The target is a RelE/ParE family toxin from a type II toxin-antitoxin system of Cytophagia, possibly one domain of it: MNSYQVVILKEAAVDLESSIDWYEQQKIGLGLNFLLEFEGIADWLGHNPFLCQESFLFIRKALFPNYPYSIFYAVDEIGFRAEIIAVLHQRINPDEIKKRINFL

The starting binder is an antibody Fv: VH: EVQLVESGGGLVQPGGSLRLSCAASGFTFSNYYMHWVRQAPGKGLEWVASILSGRGSISYADSVKGRFTISADTSKNTAYLQMNSLRAEDTAVYYCARELGELTGYGQFAYWGQGTLVTVSS VL: DIQMTQSPSSLSASVGDRVTITCRASQSSYISFAWYQQKPGKAPKLLIYSFRKLQSGVPSRFSGSRSGTDFTLTISSLQPEDFATYYCQQARSYPYTFGQGTKVEIK

Predicted starting complex, target first:
Amino acid sequence: MNSYQVVILKEAAVDLESSIDWYEQQKIGLGLNFLLEFEGIADWLGHNPFLCQESFLFIRKALFPNYPYSIFYAVDEIGFRAEIIAVLHQRINPDEIKKRINFL
Amino acid sequence: EVQLVESGGGLVQPGGSLRLSCAASGFTFSNYYMHWVRQAPGKGLEWVASILSGRGSISYADSVKGRFTISADTSKNTAYLQMNSLRAEDTAVYYCARELGELTGYGQFAYWGQGTLVTVSS
Amino acid sequence: DIQMTQSPSSLSASVGDRVTITCRASQSSYISFAWYQQKPGKAPKLLIYSFRKLQSGVPSRFSGSRSGTDFTLTISSLQPEDFATYYCQQARSYPYTFGQGTKVEIK
């Protein structure tokens, strides 16, 4: 099975940093647990880029098992990469994803 | 083996222009952000600009915004820095850099070229 | 912008010494924080990334840690090849910013 390279786009990196910071402020160590789940999901996506259902157009959505957050990503089949576009709380307005797509 | 080779540095008068190149090899160029980082003589490091070729956003430091343009030619595995309206404070060694390939390695520069010196002087 | 205040600006040490360099971020930076070593006439070399992870090929005497907004680089037993200038760097947000450097000199 071909492994796809997982790439985090800059806006998604900002999302990740902000989410980790927020959880660490709630409880010491919680931000680290969030990061570890993110890394596990990202590794899984690199091996299984097409298994998550498309959410909007070509954007796929992976859920965190233990946090109310989702990873939004697109697959570039020609380049063999999964591009993480956003890491957002599930209550966030979908328009935020649409804005990022318009800049891709 | 990852390799980055800068070229195009030299002596230029204030207000002049210069184009730097960073020839890359040993990795899939379009998958990584490429960066320019400069170091004035005897000074510390300053990030200048970033690009993800073909797909990514471009970002600039405020000190160069409007004067410098980062670009890339994916078919040649080469990043460029077009520097216009050069000033004395732009005098520095200019490095191109590639960030880590690990997911949380964004913005952290594992690979550097040898640097190319730009001198802006009358 | 996140400002990096690095201390000390220079230090003198002997081979075998434990050396500690501290960098304070003006804002939190949870994971994207790096330490670099630079020798005269050379490009910087990445030592530590994600504030605690050792870059491939870097000796285990180097380590990184964080307490709040304070980041620390430790060299457990200084070697002759470790005399250099060290820089911290944040990559949480643009612009990416570096500390002003710490020069480690032979005593």

The site combines strand residues, including Q5 to I8, R81 and E83, with a helical surface where hydrophobic L16, I20, L35 and F38 lie among charged K10, E17, D21, E24 and E39. Target residues have no prefix, while H: and L: mark the antibody's heavy and light chains, each numbered sequentially. Each variant is compared with the template, the best design so far. All structures and changes in binding are computed, and none has been checked by experiment.

Q: What does R to T at position L:92, in CDR-L3, do?

A: It is expected to hurt badly. L:R92 lies against E17 and forms a salt bridge with D21, whereas the threonine variant cannot be placed reliably on the target. A short, neutral side chain probably lacks both the reach and the charge for this acidic patch.

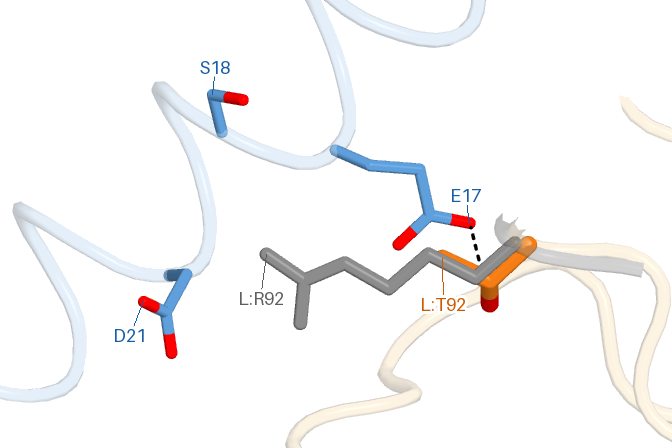
R to T at L:92 near E17, S18 and D21, with the old side chain gray, the new one orange and target residues blue. Each close-up shows one of several predicted models, with close polar atoms joined by dashes; the discussion ignores those that don't recur across predictions.

Q: How does R to N at position L:92 compare with the template?

A: It comes out far behind in the prediction, again with no dependable binding geometry. Asparagine can donate hydrogen bonds, but polarity alone seems a poor replacement for arginine's salt bridge to D21.

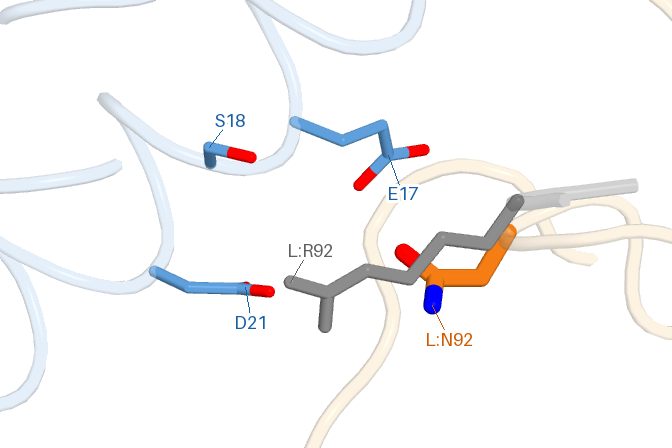
R to N at L:92, shown with E17, S18 and D21.

Q: What follows from S to E at position L:32, in CDR-L1?

A: The substitution is predicted to be severely damaging. L:S32 hydrogen-bonds to E17 through both backbone and side chain, and with glutamate the model settles on no convincing complex. A larger, negative side chain would be likely to crowd and repel E17.

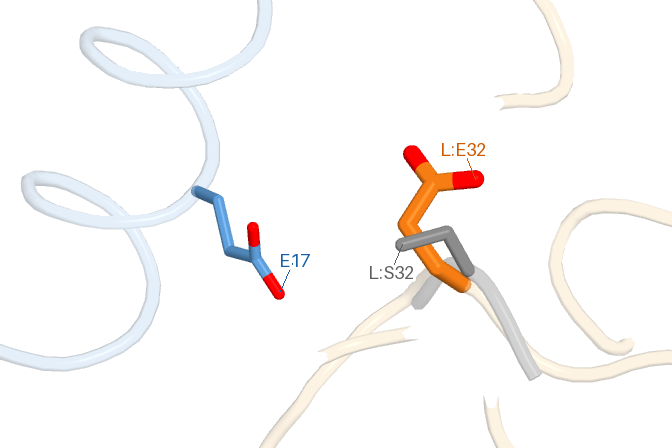
S to E at L:32 beside E17.

Q: What about Y to A at position H:33, in CDR-H1?

A: This variant scores far below the template. H:Y33 hydrogen-bonds to the backbone of K10, and without it the placement of the antibody becomes uncertain. Alanine removes both hydroxyl and ring, so either could be what matters.

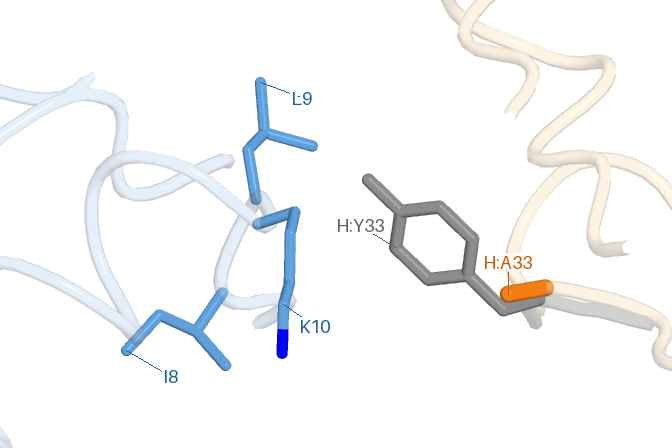
Y to A at H:33, with the variant laid onto the earlier pose near I8, L9 and K10.

Q: How does Y to D at position L:94, in CDR-L3, fare?

A: It is expected to help. Tyrosine merely rests against K10, while aspartate forms a salt bridge with it, and that charge pairing is the likely benefit. H:Y106 also gains contact with K10 but leaves I8, and packing is lost between H:N31 and Q5 and between H:T104 and E39. This variant becomes the template.

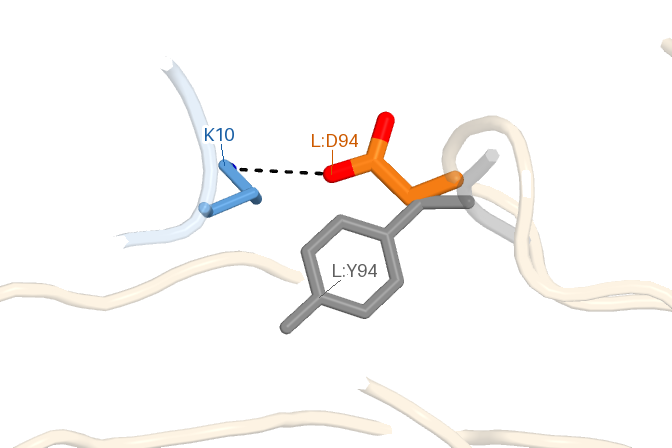
Y to D at L:94 next to K10.

Q: What is the effect of Y to I at position L:30, in CDR-L1?

A: The prediction puts it far behind. In the template, L:Y30 covers I20, E24 and L32 while its backbone hydrogen-bonds to E17. Isoleucine yields no trustworthy pose. Although hydrophobic, it is probably too short to span the surface that the ring covers.

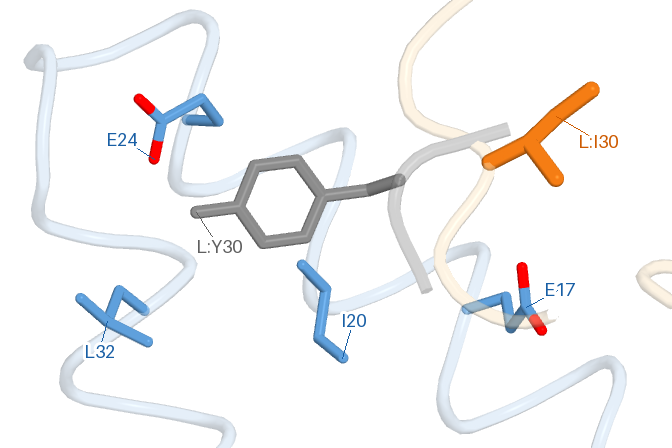
Y to I at L:30, shown with E17, I20, E24 and L32.

Q: Does L to M at position H:52, in CDR-H2, make a difference?

A: It is predicted to be tolerated, with no clear gain. H:L52 only grazes the target's L9, and the longer, flexible methionine settles against it. The added contact apparently counts for little, and the template stays.

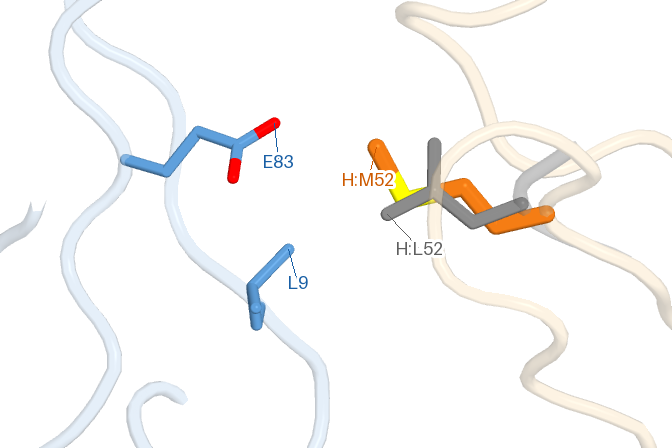
L to M at H:52 near L9 and E83.

Q: What happens with L to W at position H:103, in CDR-H3?

A: It is predicted to be highly advantageous. Leucine touches V6, V7, F38 and A42. Tryptophan keeps these, extends to I8, L16, L35 and E39, and adds a backbone-to-backbone hydrogen bond with V6. Its broad indole ring appears to fill a largely hydrophobic hollow between strand and helices.

Elsewhere, H:E102 meets Q5, H:Y106 returns to I8 and L:Y30 hydrogen-bonds to D21, although the salt bridge from L:K53 to E39 is lost. H:W103 joins L:D94 in the template.

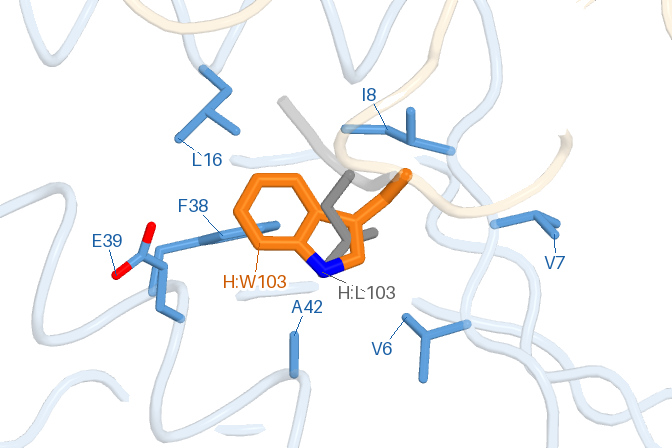
L to W at H:103 among V6, V7, I8, L16, F38, E39 and A42.

Q: Where does I to F at position L:31, in CDR-L1, leave the design?

A: It comes out ahead in the prediction. Both residues touch L16 and E17 and make a backbone hydrogen bond to E17, but phenylalanine gives up I20 and L35 for A13. L:S32 also gains a hydrogen bond to E17 as L:S29 loses its own. The flat ring may sit better against this helix, though the contacts alone do not settle why. L:F31 is carried forward.

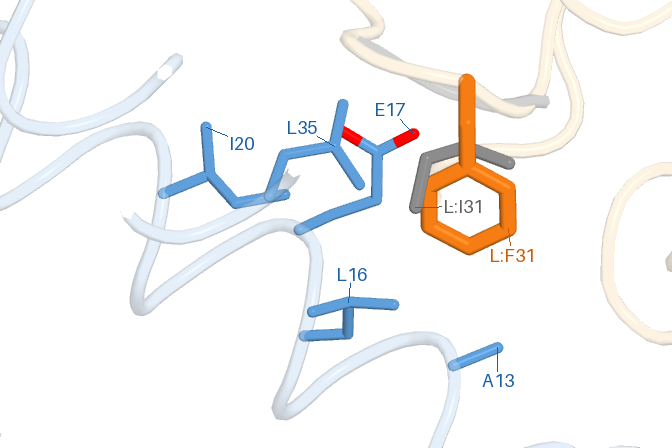
I to F at L:31, shown with A13, L16, E17, I20 and L35.

Q: What comes of S to D at position H:59, in CDR-H2?

A: The variant scores about level with the template and is not kept. Serine hardly reaches K10, whereas aspartate lies against it and forms a salt bridge. Since L:D94 already pairs with this lysine, another acid may have little to add.

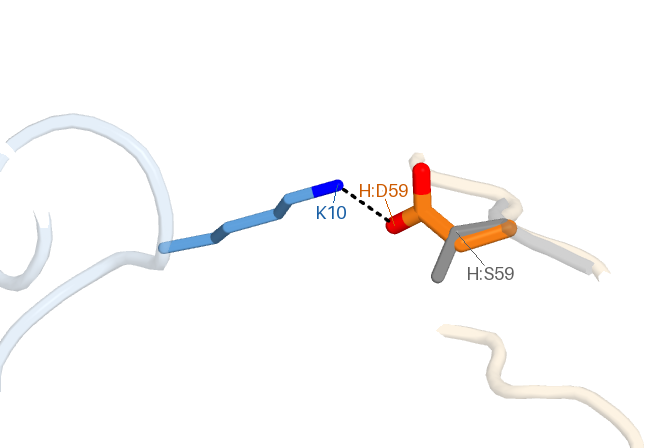
S to D at H:59 beside K10.

Q: What does the model make of W to Y at position H:103?

A: It is expected to hurt. Tyrosine retains the backbone bond with V6 and the contacts with F38, E39 and A42, and it reaches D43, but it lets go of V7, I8, L16 and L35. New hydrogen bonds to Q5 from H:Y32 and H:G101 come with losses elsewhere, including H:Y106 against I8. The smaller ring probably leaves the hollow partly empty.

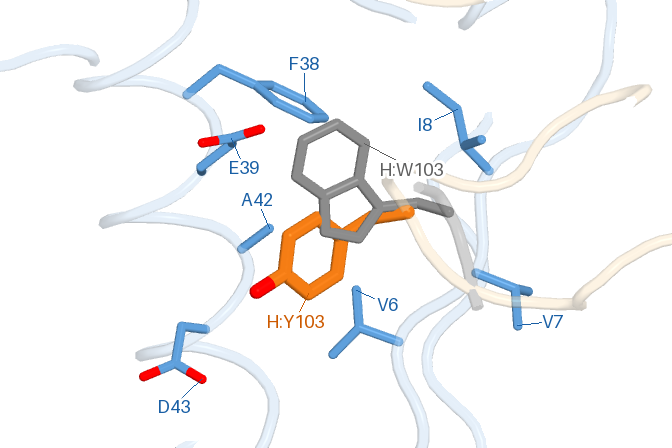
W to Y at H:103 among V6, V7, I8, F38, E39, A42 and D43.

Q: How does S to D at position L:32 turn out?

A: It is predicted to be very damaging. Where serine hydrogen-bonds to E17, aspartate leaves the complex without a credible arrangement. Shortening the acid does not rescue it, which suggests that negative charge beside E17 is the problem shared with glutamate.

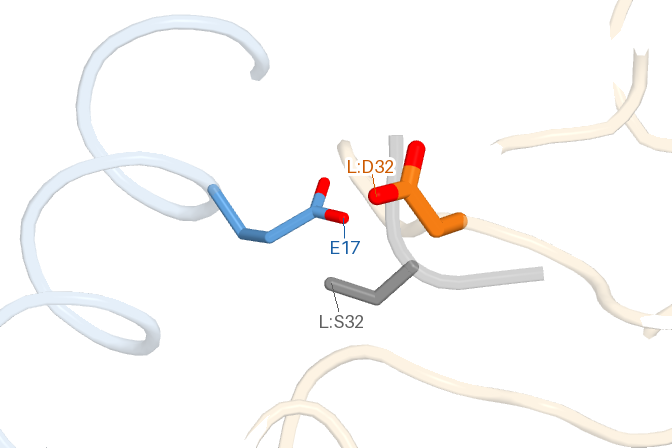
S to D at L:32, with the variant laid onto the earlier pose beside E17.

Q: What is the result of Y to W at position L:30?

A: The prediction is essentially unchanged, so tyrosine stays. Tryptophan preserves the hydrogen bonds to E17 and D21 and still covers I20, E24 and L32. It adds L35, while both it and L:R92 lose packing against D21. Either large aromatic with a hydrogen-bond donor seems to suit this partly hydrophobic, partly acidic surface.

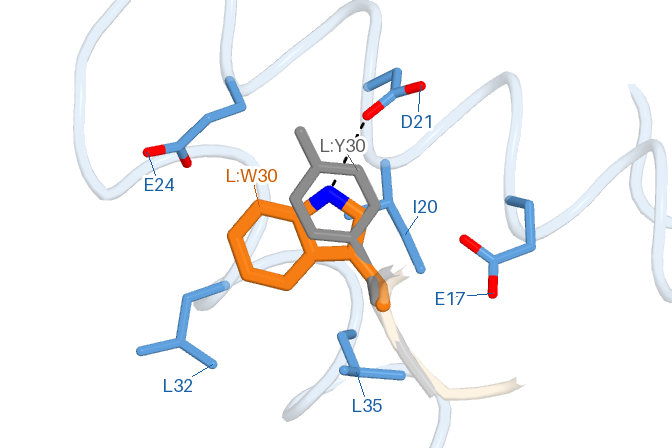
Y to W at L:30, shown with E17, I20, D21, E24, L32 and L35.

Q: And E to Y at position H:102, in CDR-H3?

A: It is predicted to be neutral, and the template is retained. Glutamate rests against Q5, and tyrosine against V6 instead. Trading one modest contact for another suggests that this side chain contributes little.

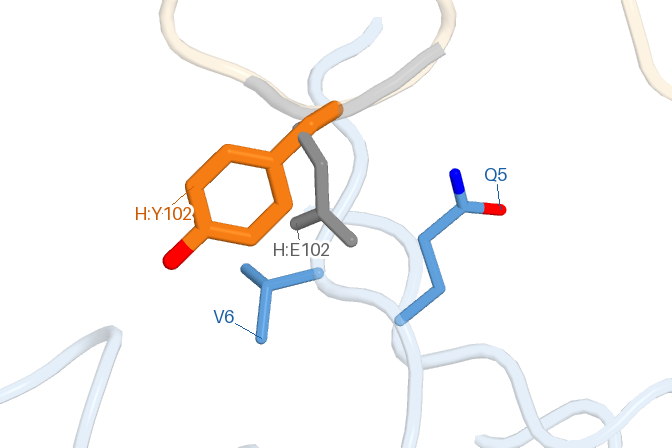
E to Y at H:102 near Q5 and V6.

Q: How does W to F at position H:103 perform?

A: It scores far below the template. Phenylalanine is modelled against R81, having lost the backbone bond with V6 and all of tryptophan's contacts in the hollow. H:R55 also leaves L9 and H:E102 leaves Q5, while L:F31 gains L35 and L:R52 pairs with E39. Aromatic character alone seems insufficient, though the contacts do not explain why phenylalanine leaves a site that leucine and tyrosine occupy.

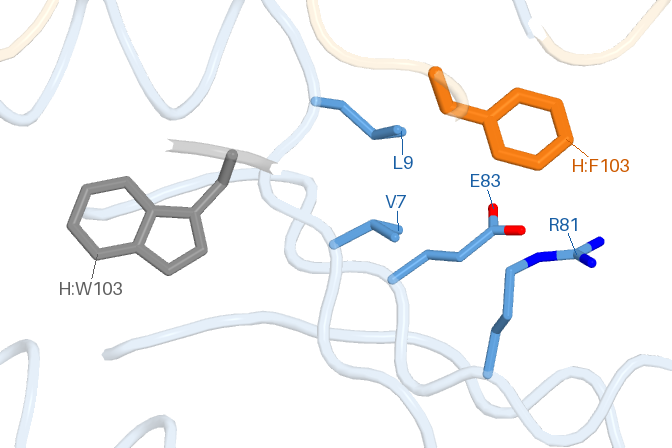
W to F at H:103, with the old binder laid onto the new pose near V7, L9, R81 and E83.

Q: What does Y to T at position L:30 bring?

A: It is expected to hurt greatly. Threonine makes a hydrogen bond to E17 but loses tyrosine's contacts with I20, D21, E24 and L32. The antibody shifts, and H:W103 loses its backbone bond with V6 and its contact with L16. Together with isoleucine and tryptophan, this suggests that a large ring here helps seat the whole interface.

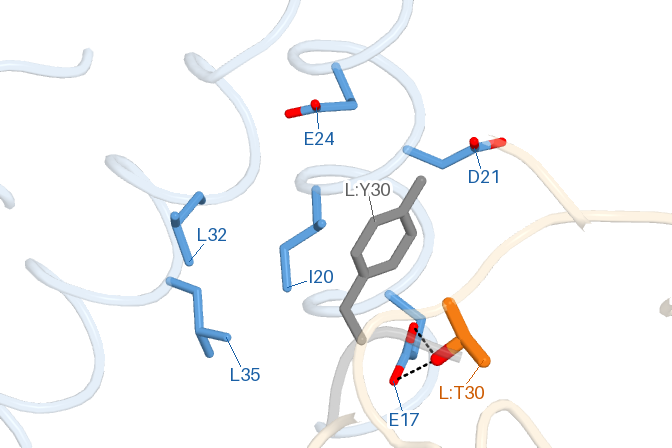
Y to T at L:30, shown with E17, I20, D21, E24, L32 and L35.

Q: Where does R to Q at position L:92 stand?

A: Far behind the template in the prediction. Glutamine still lies against E17 but loses D21, salt bridge included. New contacts from L:F31 to L35 and from L:R52 to E39 do not compensate. Threonine, asparagine and glutamine all point to a need for arginine's positive charge, its reach, or both.

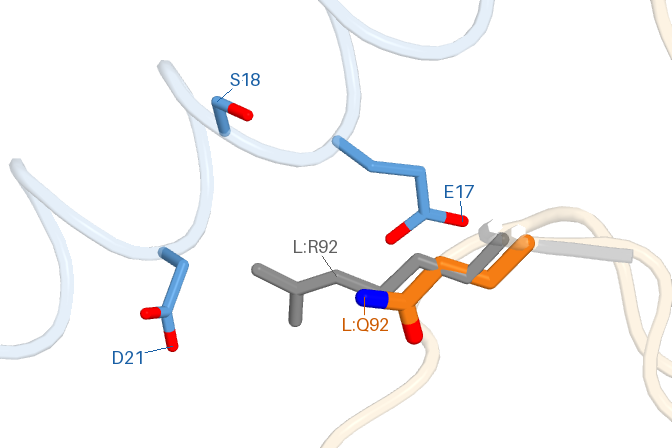
R to Q at L:92, shown with E17, S18 and D21.

Q: What changes with Y to F at position H:32, in CDR-H1?

A: The substitution is predicted to be tolerated without improving on the template, and it is not adopted. Tyrosine only brushes Q5, phenylalanine makes no consistent target contact, and H:E102 slips off Q5. The hydroxyl appears dispensable.

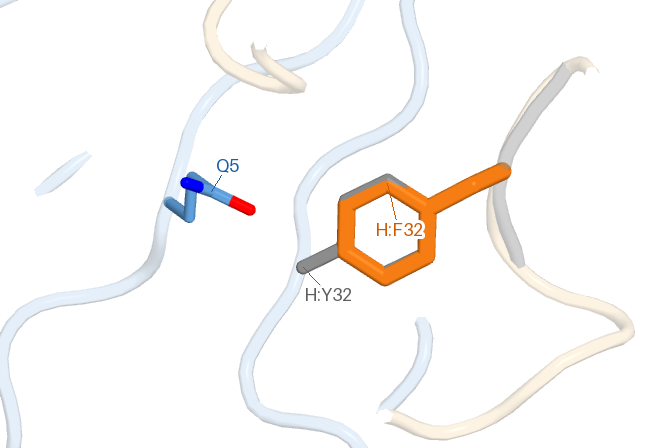
Y to F at H:32 near Q5.

The best design overall carries Y to D at L:94, L to W at H:103 and I to F at L:31. It scores far above the starting antibody in the prediction, and its interface is modelled with confidence.

Its sequence is: VH: EVQLVESGGGLVQPGGSLRLSCAASGFTFSNYYMHWVRQAPGKGLEWVASILSGRGSISYADSVKGRFTISADTSKNTAYLQMNSLRAEDTAVYYCARELGEWTGYGQFAYWGQGTLVTVSS VL: DIQMTQSPSSLSASVGDRVTITCRASQSSYFSFAWYQQKPGKAPKLLIYSFRKLQSGVPSRFSGSRSGTDFTLTISSLQPEDFATYYCQQARSDPYTFGQGTKVEIK

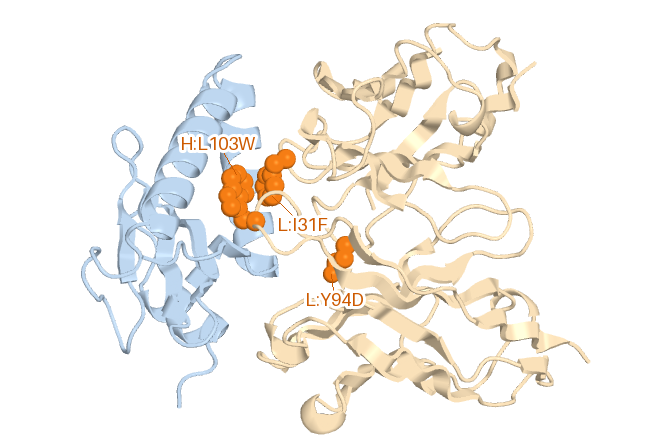
The final complex, with the target pale blue, the binder pale orange and the side chains that differ from the start as orange spheres.

For this target, the predictions favor tryptophan at H:103, filling the hollow lined by V6, I8, L16, L35 and F38. Along the helix bearing E17 and D21, they favor tyrosine or tryptophan at L:30, phenylalanine at L:31, a small hydrogen-bonding serine at L:32 and arginine at L:92. Around K10, they favor aspartate at L:94 for the side chain and tyrosine at H:33 for the backbone.

They argue against smaller residues at H:103, short branched ones at L:30, acids at L:32, neutral polar replacements at L:92 and alanine at H:33. The substitutions tried at H:32, H:52, H:59 and H:102 make little predicted difference, even when they add a contact.